Editing a nanobody against an Allomuricauda monooxygenase family protein

The starting design is a 124-residue nanobody (VHH) modelled against the strands and helices of an antibiotic biosynthesis monooxygenase family protein from an unclassified Allomuricauda.

Target sequence: MYVVIYKFEVTQGQEPQFKKAWAKLTKAFMEHASSLGSRLHTDKNGDFIAYAQWPDEETFVQSKSRLPKYAMELGPQMEALCISISIIHRLNVTMDFLKRG

Starting design: QVQLQESGGGLVQAGGSLRLSCAASGRSISDYNMGWFRQAPGKEREFVAAIMAEGVSMYDADSVKGRFAISRDNAKNTVYLQMNSLKPEDTAVYYCAAIDPDILLAREENMKYWGQGTQVTVSS

The predicted pose of the binder on its target:
């Protein structure tokens, strides 16, 4: 299981629109690209941090290419609300003690 | 540090094609997200196309969509921009640029390394 940690610096005042756009894009990845889900957080600086979970690295790398035509605009729409977007970690899960459910 | 050198520019008739090359030295292009930008006379430099370090994800500006294609050859350490159906408004100096693979927005202000540029002139 593969995990990507994102940092989003969002244009001031666009945070509500960013959250909506992020949610639409995340849902599309779950429905069409085998995403195992994601969680969005804020950090101490007011930036957004996302935990994104994938079956493996190849699925993550191929994810955008697997989106249907209607969803191809969701990434650009979210990106337009951001000053910067970066991957801060690429991780392999070695032990999992999360409660299910 | 990576050093970038563009080539393949020149004068071409409208409707024609050119292929630009960006030869890299010092580091492998597989360590970077790579992009093409252009600056027309009297305009700000604008994004044209990008290819991510993993070699699968590619992006292009709406103004060139369907006409330009970015690609790369890791063995030759070179990035290409295939330009088809050229228009007079494509006239510009074209720049190759690179940034760390973790920086996902291929905007001009995010690029760390730049080539010197190659002139493309499209005549009517």
């Amino acid at each position: 299981m593969y995990v990507v940690i994102y940092k989003f610096e969002v244009t001031q005042g666009q945070e509500p629109q960013f959250k909506k756009a992020w949610a639409k894009l995340t849902k599309a990845f779950m429905e069409h690209a085998s995403s195992l889900g994601s969680r969005l957080h804020t950090d101490k600086n007011g930036d957004f941090i996302a935990y994104a979970q994938w079956p493996d690295e190849e699925t993550f790398v191929q994810s955008k290419s697997r989106l249907p035509k209607y969803a191809m605009e969701l990434g650009p729409q979210m990106e337009a609300l951001c000053i910067s977007i970066s991957i801060i970690h690429r991780l392999n899960v070695t032990m999992d003690f999360l409660k299910r459910g | 540090q990576v050093q970038l050198q563009e080539s393949g520019g020149g004068l071409v008739q409208a409707g024609g094609s050119l292929r630009l090359s960006c030869a890299a030295s010092g580091r492998s292009i597989s360590d970077y997200n790579m992009g093409w930008f252009r600056q027309a006379p009297g305009k700000e430099r604008e994004f044209v196309a990008a290819i991510m370090a993993e070699g699968v994800s590619m992006y292009d500006a709406d103004s060139v969509k369907g006409r330009f294609a970015i690609s790369r050859d890791n063995a030759k350490n070179t990035v290409y921009l295939q330009m088809n159906s050229l228009k007079p408004e494509d006239t510009a100096v074209y720049y190759c640029a690179a940034i760390d693979p973790d920086i996902l927005l291929a905007r001009e202000e995010n690029m760390k390394y730049w080539g010197q540029g190659t002139q493309v002139t499209v005549s009517s």

Numbering runs sequentially along each chain and follows no antibody scheme. In the binder's CDR3 loop, D102 and L104 form backbone-to-backbone hydrogen bonds with target I87 and I85, respectively. D102 also rests against target I87 and makes a salt bridge with R90, while L104 nestles among target Y6, I85 and I87. Binder L105 lies against target E79, S84 and I85, and binder R107 hydrogen-bonds to the target backbone at E79 and C82. In CDR2, E54 and V56 lean on target V61, and Y59 on target K64.

All structures and outcomes here come from comparing computer predictions, and none has been measured. Each variant makes one edit to the best binder so far, called the template.

1. What does L105S do to binding? It is predicted to impair it severely. Leucine covers target E79, S84 and I85, whereas with serine the binder cannot be placed reliably. The small polar side chain probably gives up needed nonpolar contact, and the template keeps leucine.

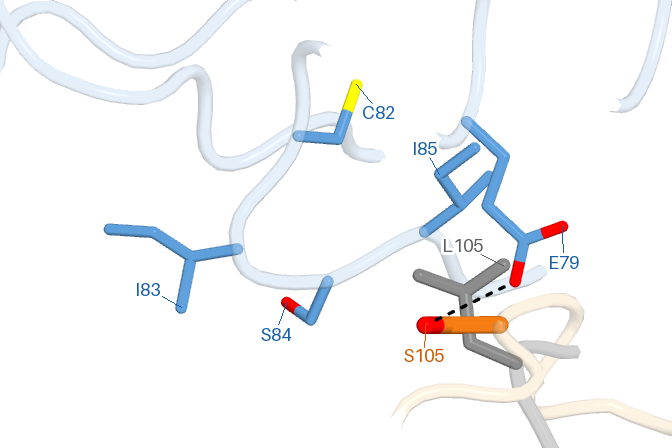
L105S beside target E79 and C82 to I85, with the old side chain gray, the new one orange and target residues blue. In every panel, a dashed line is a polar contact in that particular model; only those that persist from model to model count as bonds in the text.

2. Would R107K make the binder hold the target any differently? Yes, more weakly, by prediction. Arginine bonds to the backbone of target E79 and C82, while the lysine variant has no dependable pose. A single amine may be a poor substitute for arginine's broad array of hydrogen-bond donors, and R107 stays.

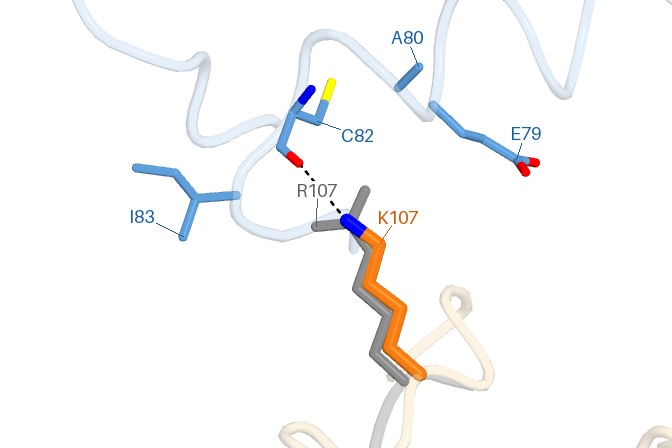
R107K beside target E79, A80, C82 and I83.

3. Does the P101K variant bind better or worse than the template? Better; predicted binding improves. Proline only grazes target R90, and lysine puts a like charge near it, while binder V56 loses its contact with target V61. These contacts do not explain the gain, but P101K joins the template.

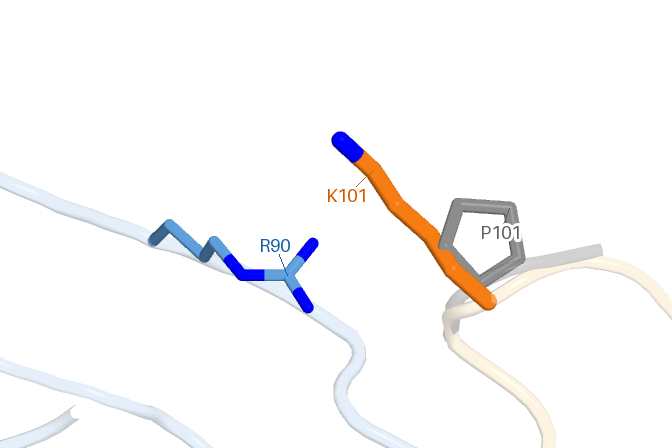
P101K beside target R90.

4. With S57L, would the binder hold on more firmly? Yes, the modelled hold is firmer. Serine scarcely reaches target K64, whereas leucine rests against it, plausibly using the nonpolar stem of that lysine. Binder E54 also gains a salt bridge with target R90, although binder Y59 loses a hydrogen bond to target K64. S57L is carried forward.

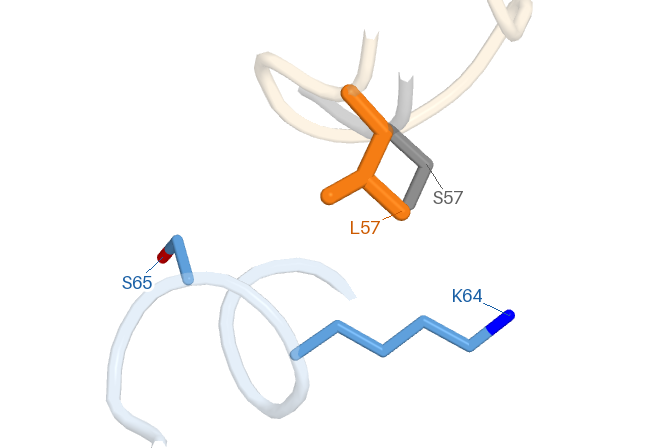
S57L beside target K64 and S65.

5. How does L105S affect binding on this template? It weakens predicted binding. Leucine fits against target E79, C82, S84 and I85, but serine only brushes I83, S84 and I85. It seems too small to fill the site, and the edit is dropped.

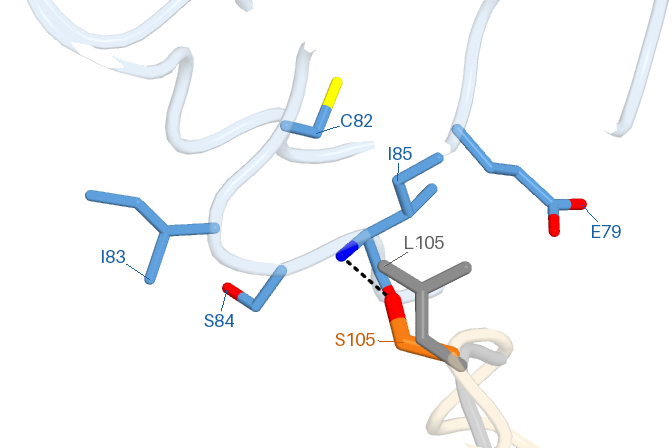
L105S beside target E79 and C82 to I85.

6. Would D102N change how the binder binds? No, predicted binding is essentially the same. Asparagine keeps the backbone bond and side-chain contact with target I87, and replaces the salt bridge to target R90 with a hydrogen bond. A neutral polar partner appears sufficient, though the template retains aspartate.

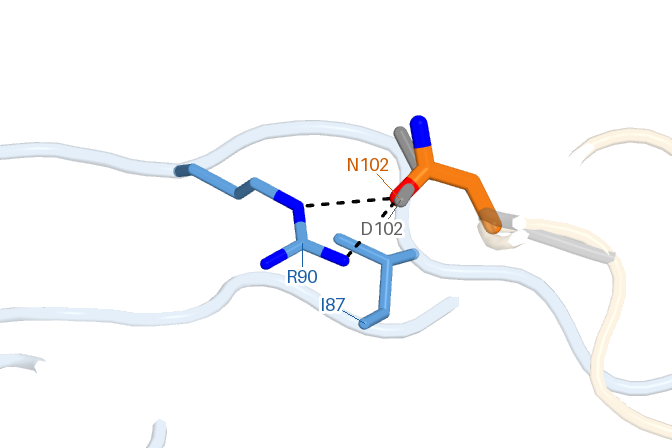
D102N beside target I87 and R90.

7. For someone weighing L105P, is it a better or worse binder? Far worse; predicted binding drops sharply. Leucine's fit against target E79, C82, S84 and I85 gives way to an uncertain pose. Proline is shorter and restricts the backbone, which may distort the loop. The template is unchanged.

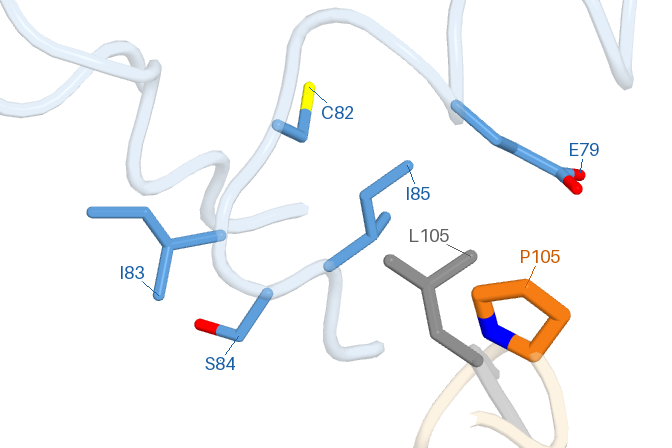
L105P beside target E79 and C82 to I85.

8. Had the binder carried A106S, would it grip more firmly? No, much less firmly in the prediction. Alanine has no consistent target contact, and serine just grazes target I83. Binder L105 gains a backbone bond with target I85, but binder R107 loses its bonds to target E79 and C82. The loop seems to shift at the expense of that anchor, so alanine stays.

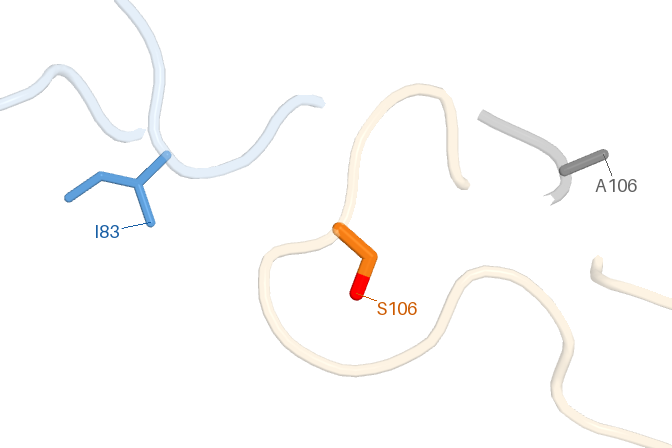
A106S beside target I83, with the old binder laid onto the new pose.

9. What effect does V56G have? It enhances predicted binding. Valine by now only skims target S65, and glycine makes no lasting contact, so the contacts offer little explanation. Less bulk or a freer backbone may help CDR2 settle. V56G enters the template.

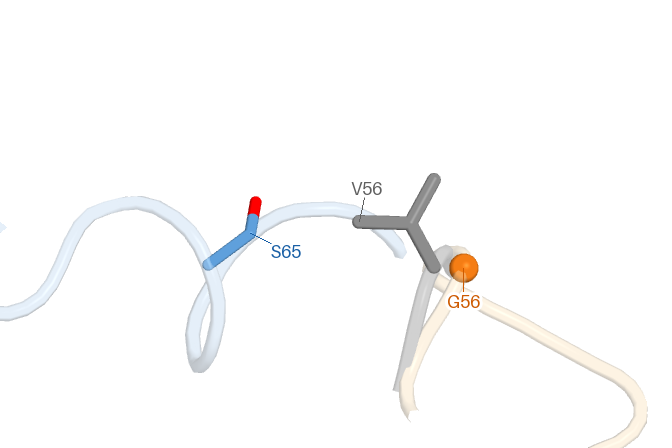
V56G beside target S65.

10. Would the L105F variant bind any differently from the template? Yes, it is predicted to bind far more weakly. Phenylalanine keeps leucine's contacts and adds target I83, but binder R107 loses its bond to the backbone of target E79. The ring may be too bulky to share this site with the arginine, and leucine remains.

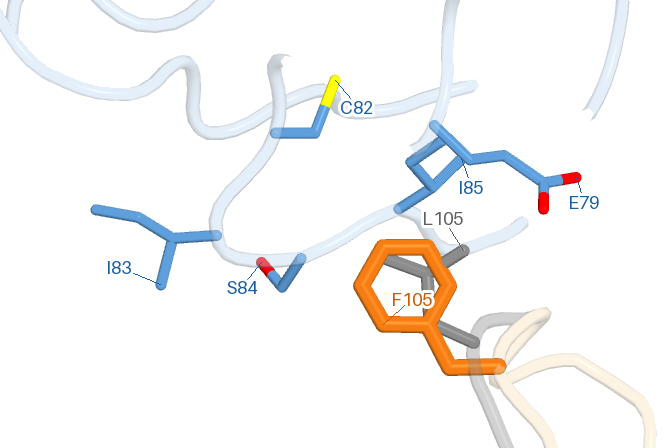
L105F beside target E79 and C82 to I85.

11. Is D102N better or worse now that the template has G56? Neither; computed binding is about the same. Asparagine again preserves the contacts with target I87 and trades the salt bridge to target R90 for a hydrogen bond. The edit is not adopted.

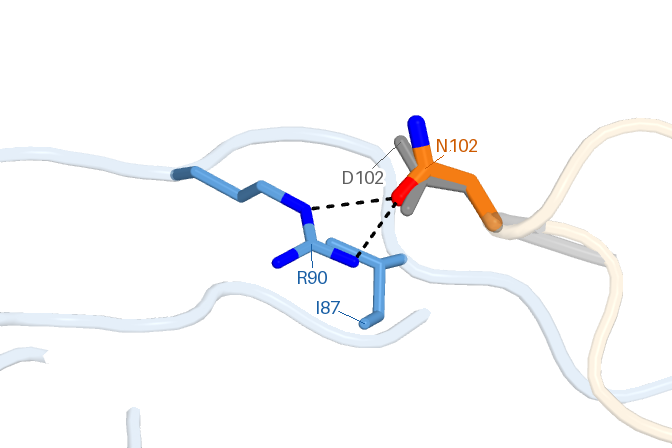
D102N beside target I87 and R90.

12. Would R107Y give a firmer hold? No, the expected hold is looser. Arginine's bonds to the backbone of target E79 and C82 give way to a glancing touch on E79. Like lysine, tyrosine probably cannot reproduce arginine's bonding geometry, and R107 is kept.

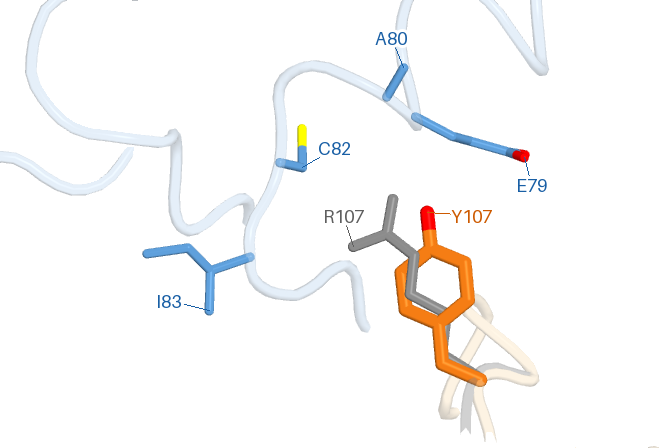
R107Y beside target E79, A80, C82 and I83.

13. What does Y59G do to binding? It strengthens it in the prediction. Neither residue has a steady target contact here, but the surroundings change. Binder M52 now meets target F60, and binder M58 and K101 gain backbone hydrogen bonds to target K64 and R90, respectively. Meanwhile binder L57 stops resting on target K64, and binder D102 on target I87. Removing the ring may let the binder reseat, and Y59G is carried forward.

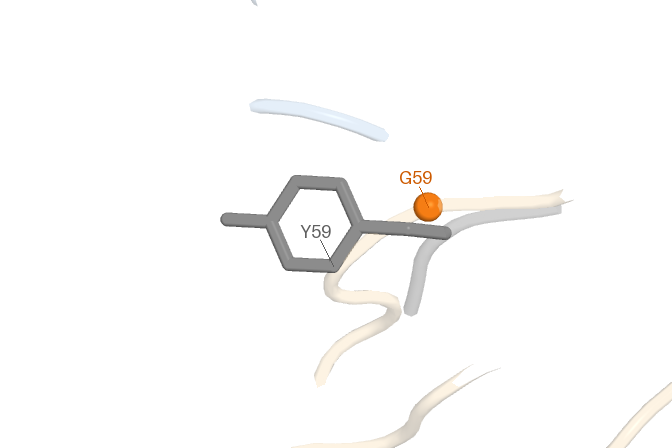
Y59G with the old binder laid onto the new pose and no target residue close enough to draw.

14. Would L105S make any difference on this template? Yes, modelled binding is far weaker. Leucine's contacts with target E79, C82, S84 and I85 shrink to a faint touch on I85. The altered CDR2 apparently cannot compensate, and leucine stays.

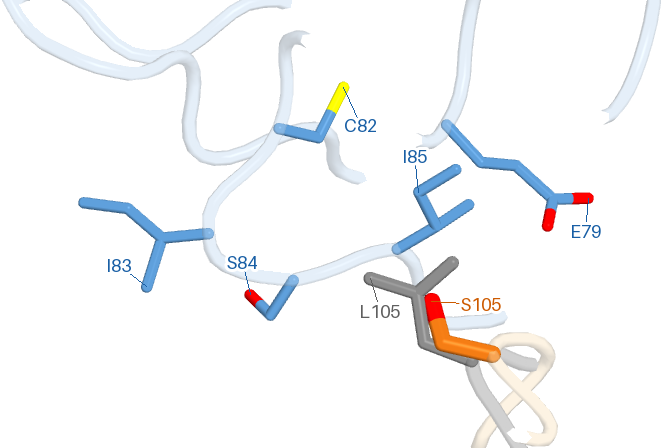
L105S beside target E79 and C82 to I85.

15. Does the M58L variant bind better or worse? Neither; it is predicted to bind about as well. Both residues hydrogen-bond to target K64 through their backbone, which probably explains why the swap matters little. The template keeps methionine.

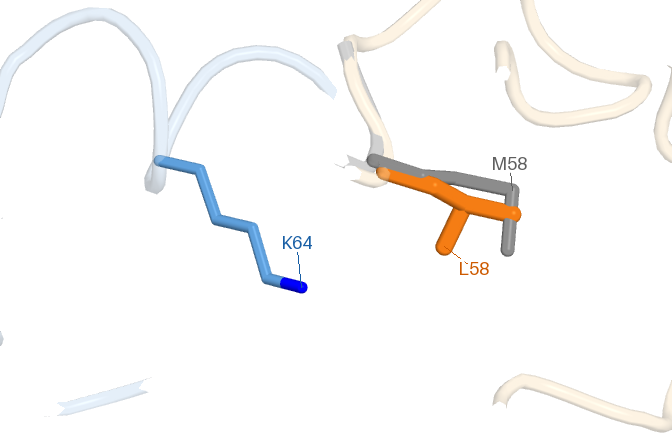
M58L beside target K64.

16. If G56V restored the original valine, would the binder hold more firmly? No, less firmly, as modelled. Valine presses on target V61, which glycine hardly reaches, and binder D102 again rests on target I87. Binder E54 also escapes the like charge of target E57. However, binder M52 loses target F60, and binder K101 loses its backbone bond to target R90. Valine may obstruct the more favorable seating, and glycine remains.

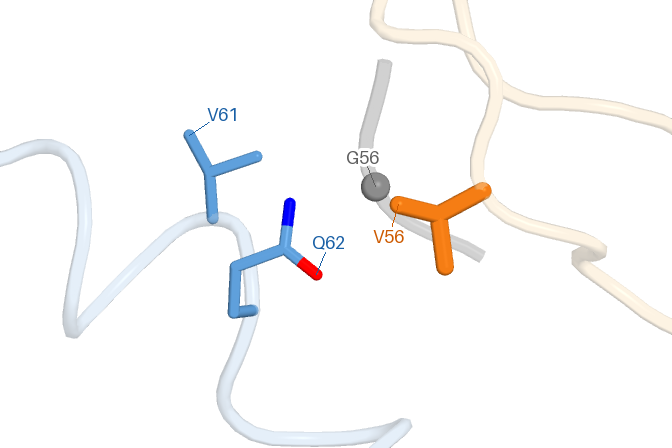
G56V beside target V61 and Q62.

17. How does D102V affect binding? It greatly impairs predicted binding. Valine keeps the backbone bond with target I87 but loses the salt bridge to target R90, while binder M52 gains contact with target V61. Since asparagine is tolerated, the likely cost is leaving that arginine without this polar partner. Aspartate stays.

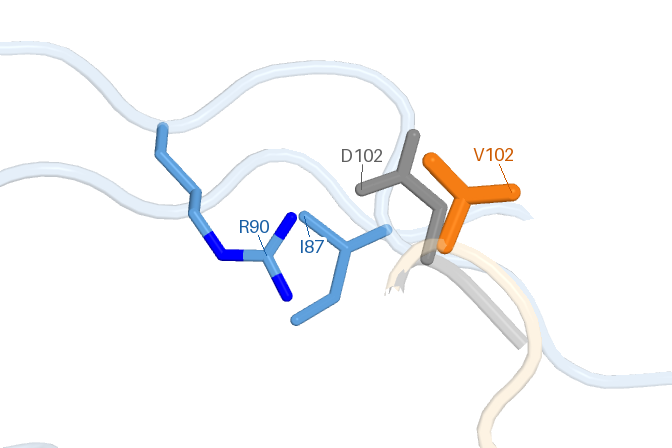
D102V beside target I87 and R90.

The best design overall is V56G+S57L+Y59G+P101K. It is predicted to bind far better than the start, with a confidently modelled interface.

Final design: QVQLQESGGGLVQAGGSLRLSCAASGRSISDYNMGWFRQAPGKEREFVAAIMAEGGLMGDADSVKGRFAISRDNAKNTVYLQMNSLKPEDTAVYYCAAIDKDILLAREENMKYWGQGTQVTVSS

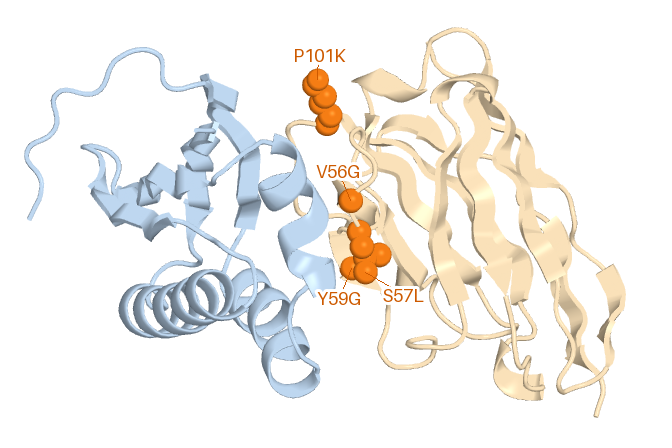
The whole final complex, with the target pale blue, the binder pale orange and the side chains that differ from the start as orange spheres.

Against this target, the predictions favor a CDR3 that pairs its backbone with target I85 and I87 and sets L104 among target Y6, I85 and I87, although no variant tests that leucine. Binder position 102 does best with aspartate or asparagine facing target R90, position 105 with the moderate nonpolar bulk of leucine, and position 107 with arginine reaching the backbone of target E79 and C82. Lysine is favored over proline at binder position 101 despite the nearby positive charge.

In CDR2, the predictions favor glycine at 56 and 59, with leucine carried at 57 even though its contact with target K64 does not persist. In this arrangement binder M52 meets target F60, binder E54 meets target V61 and R90, and the backbone of methionine or leucine at binder position 58 bonds to target K64. The binder residues to avoid are serine, proline or phenylalanine at 105, serine at 106, lysine or tyrosine at 107, and valine at 56 or 102.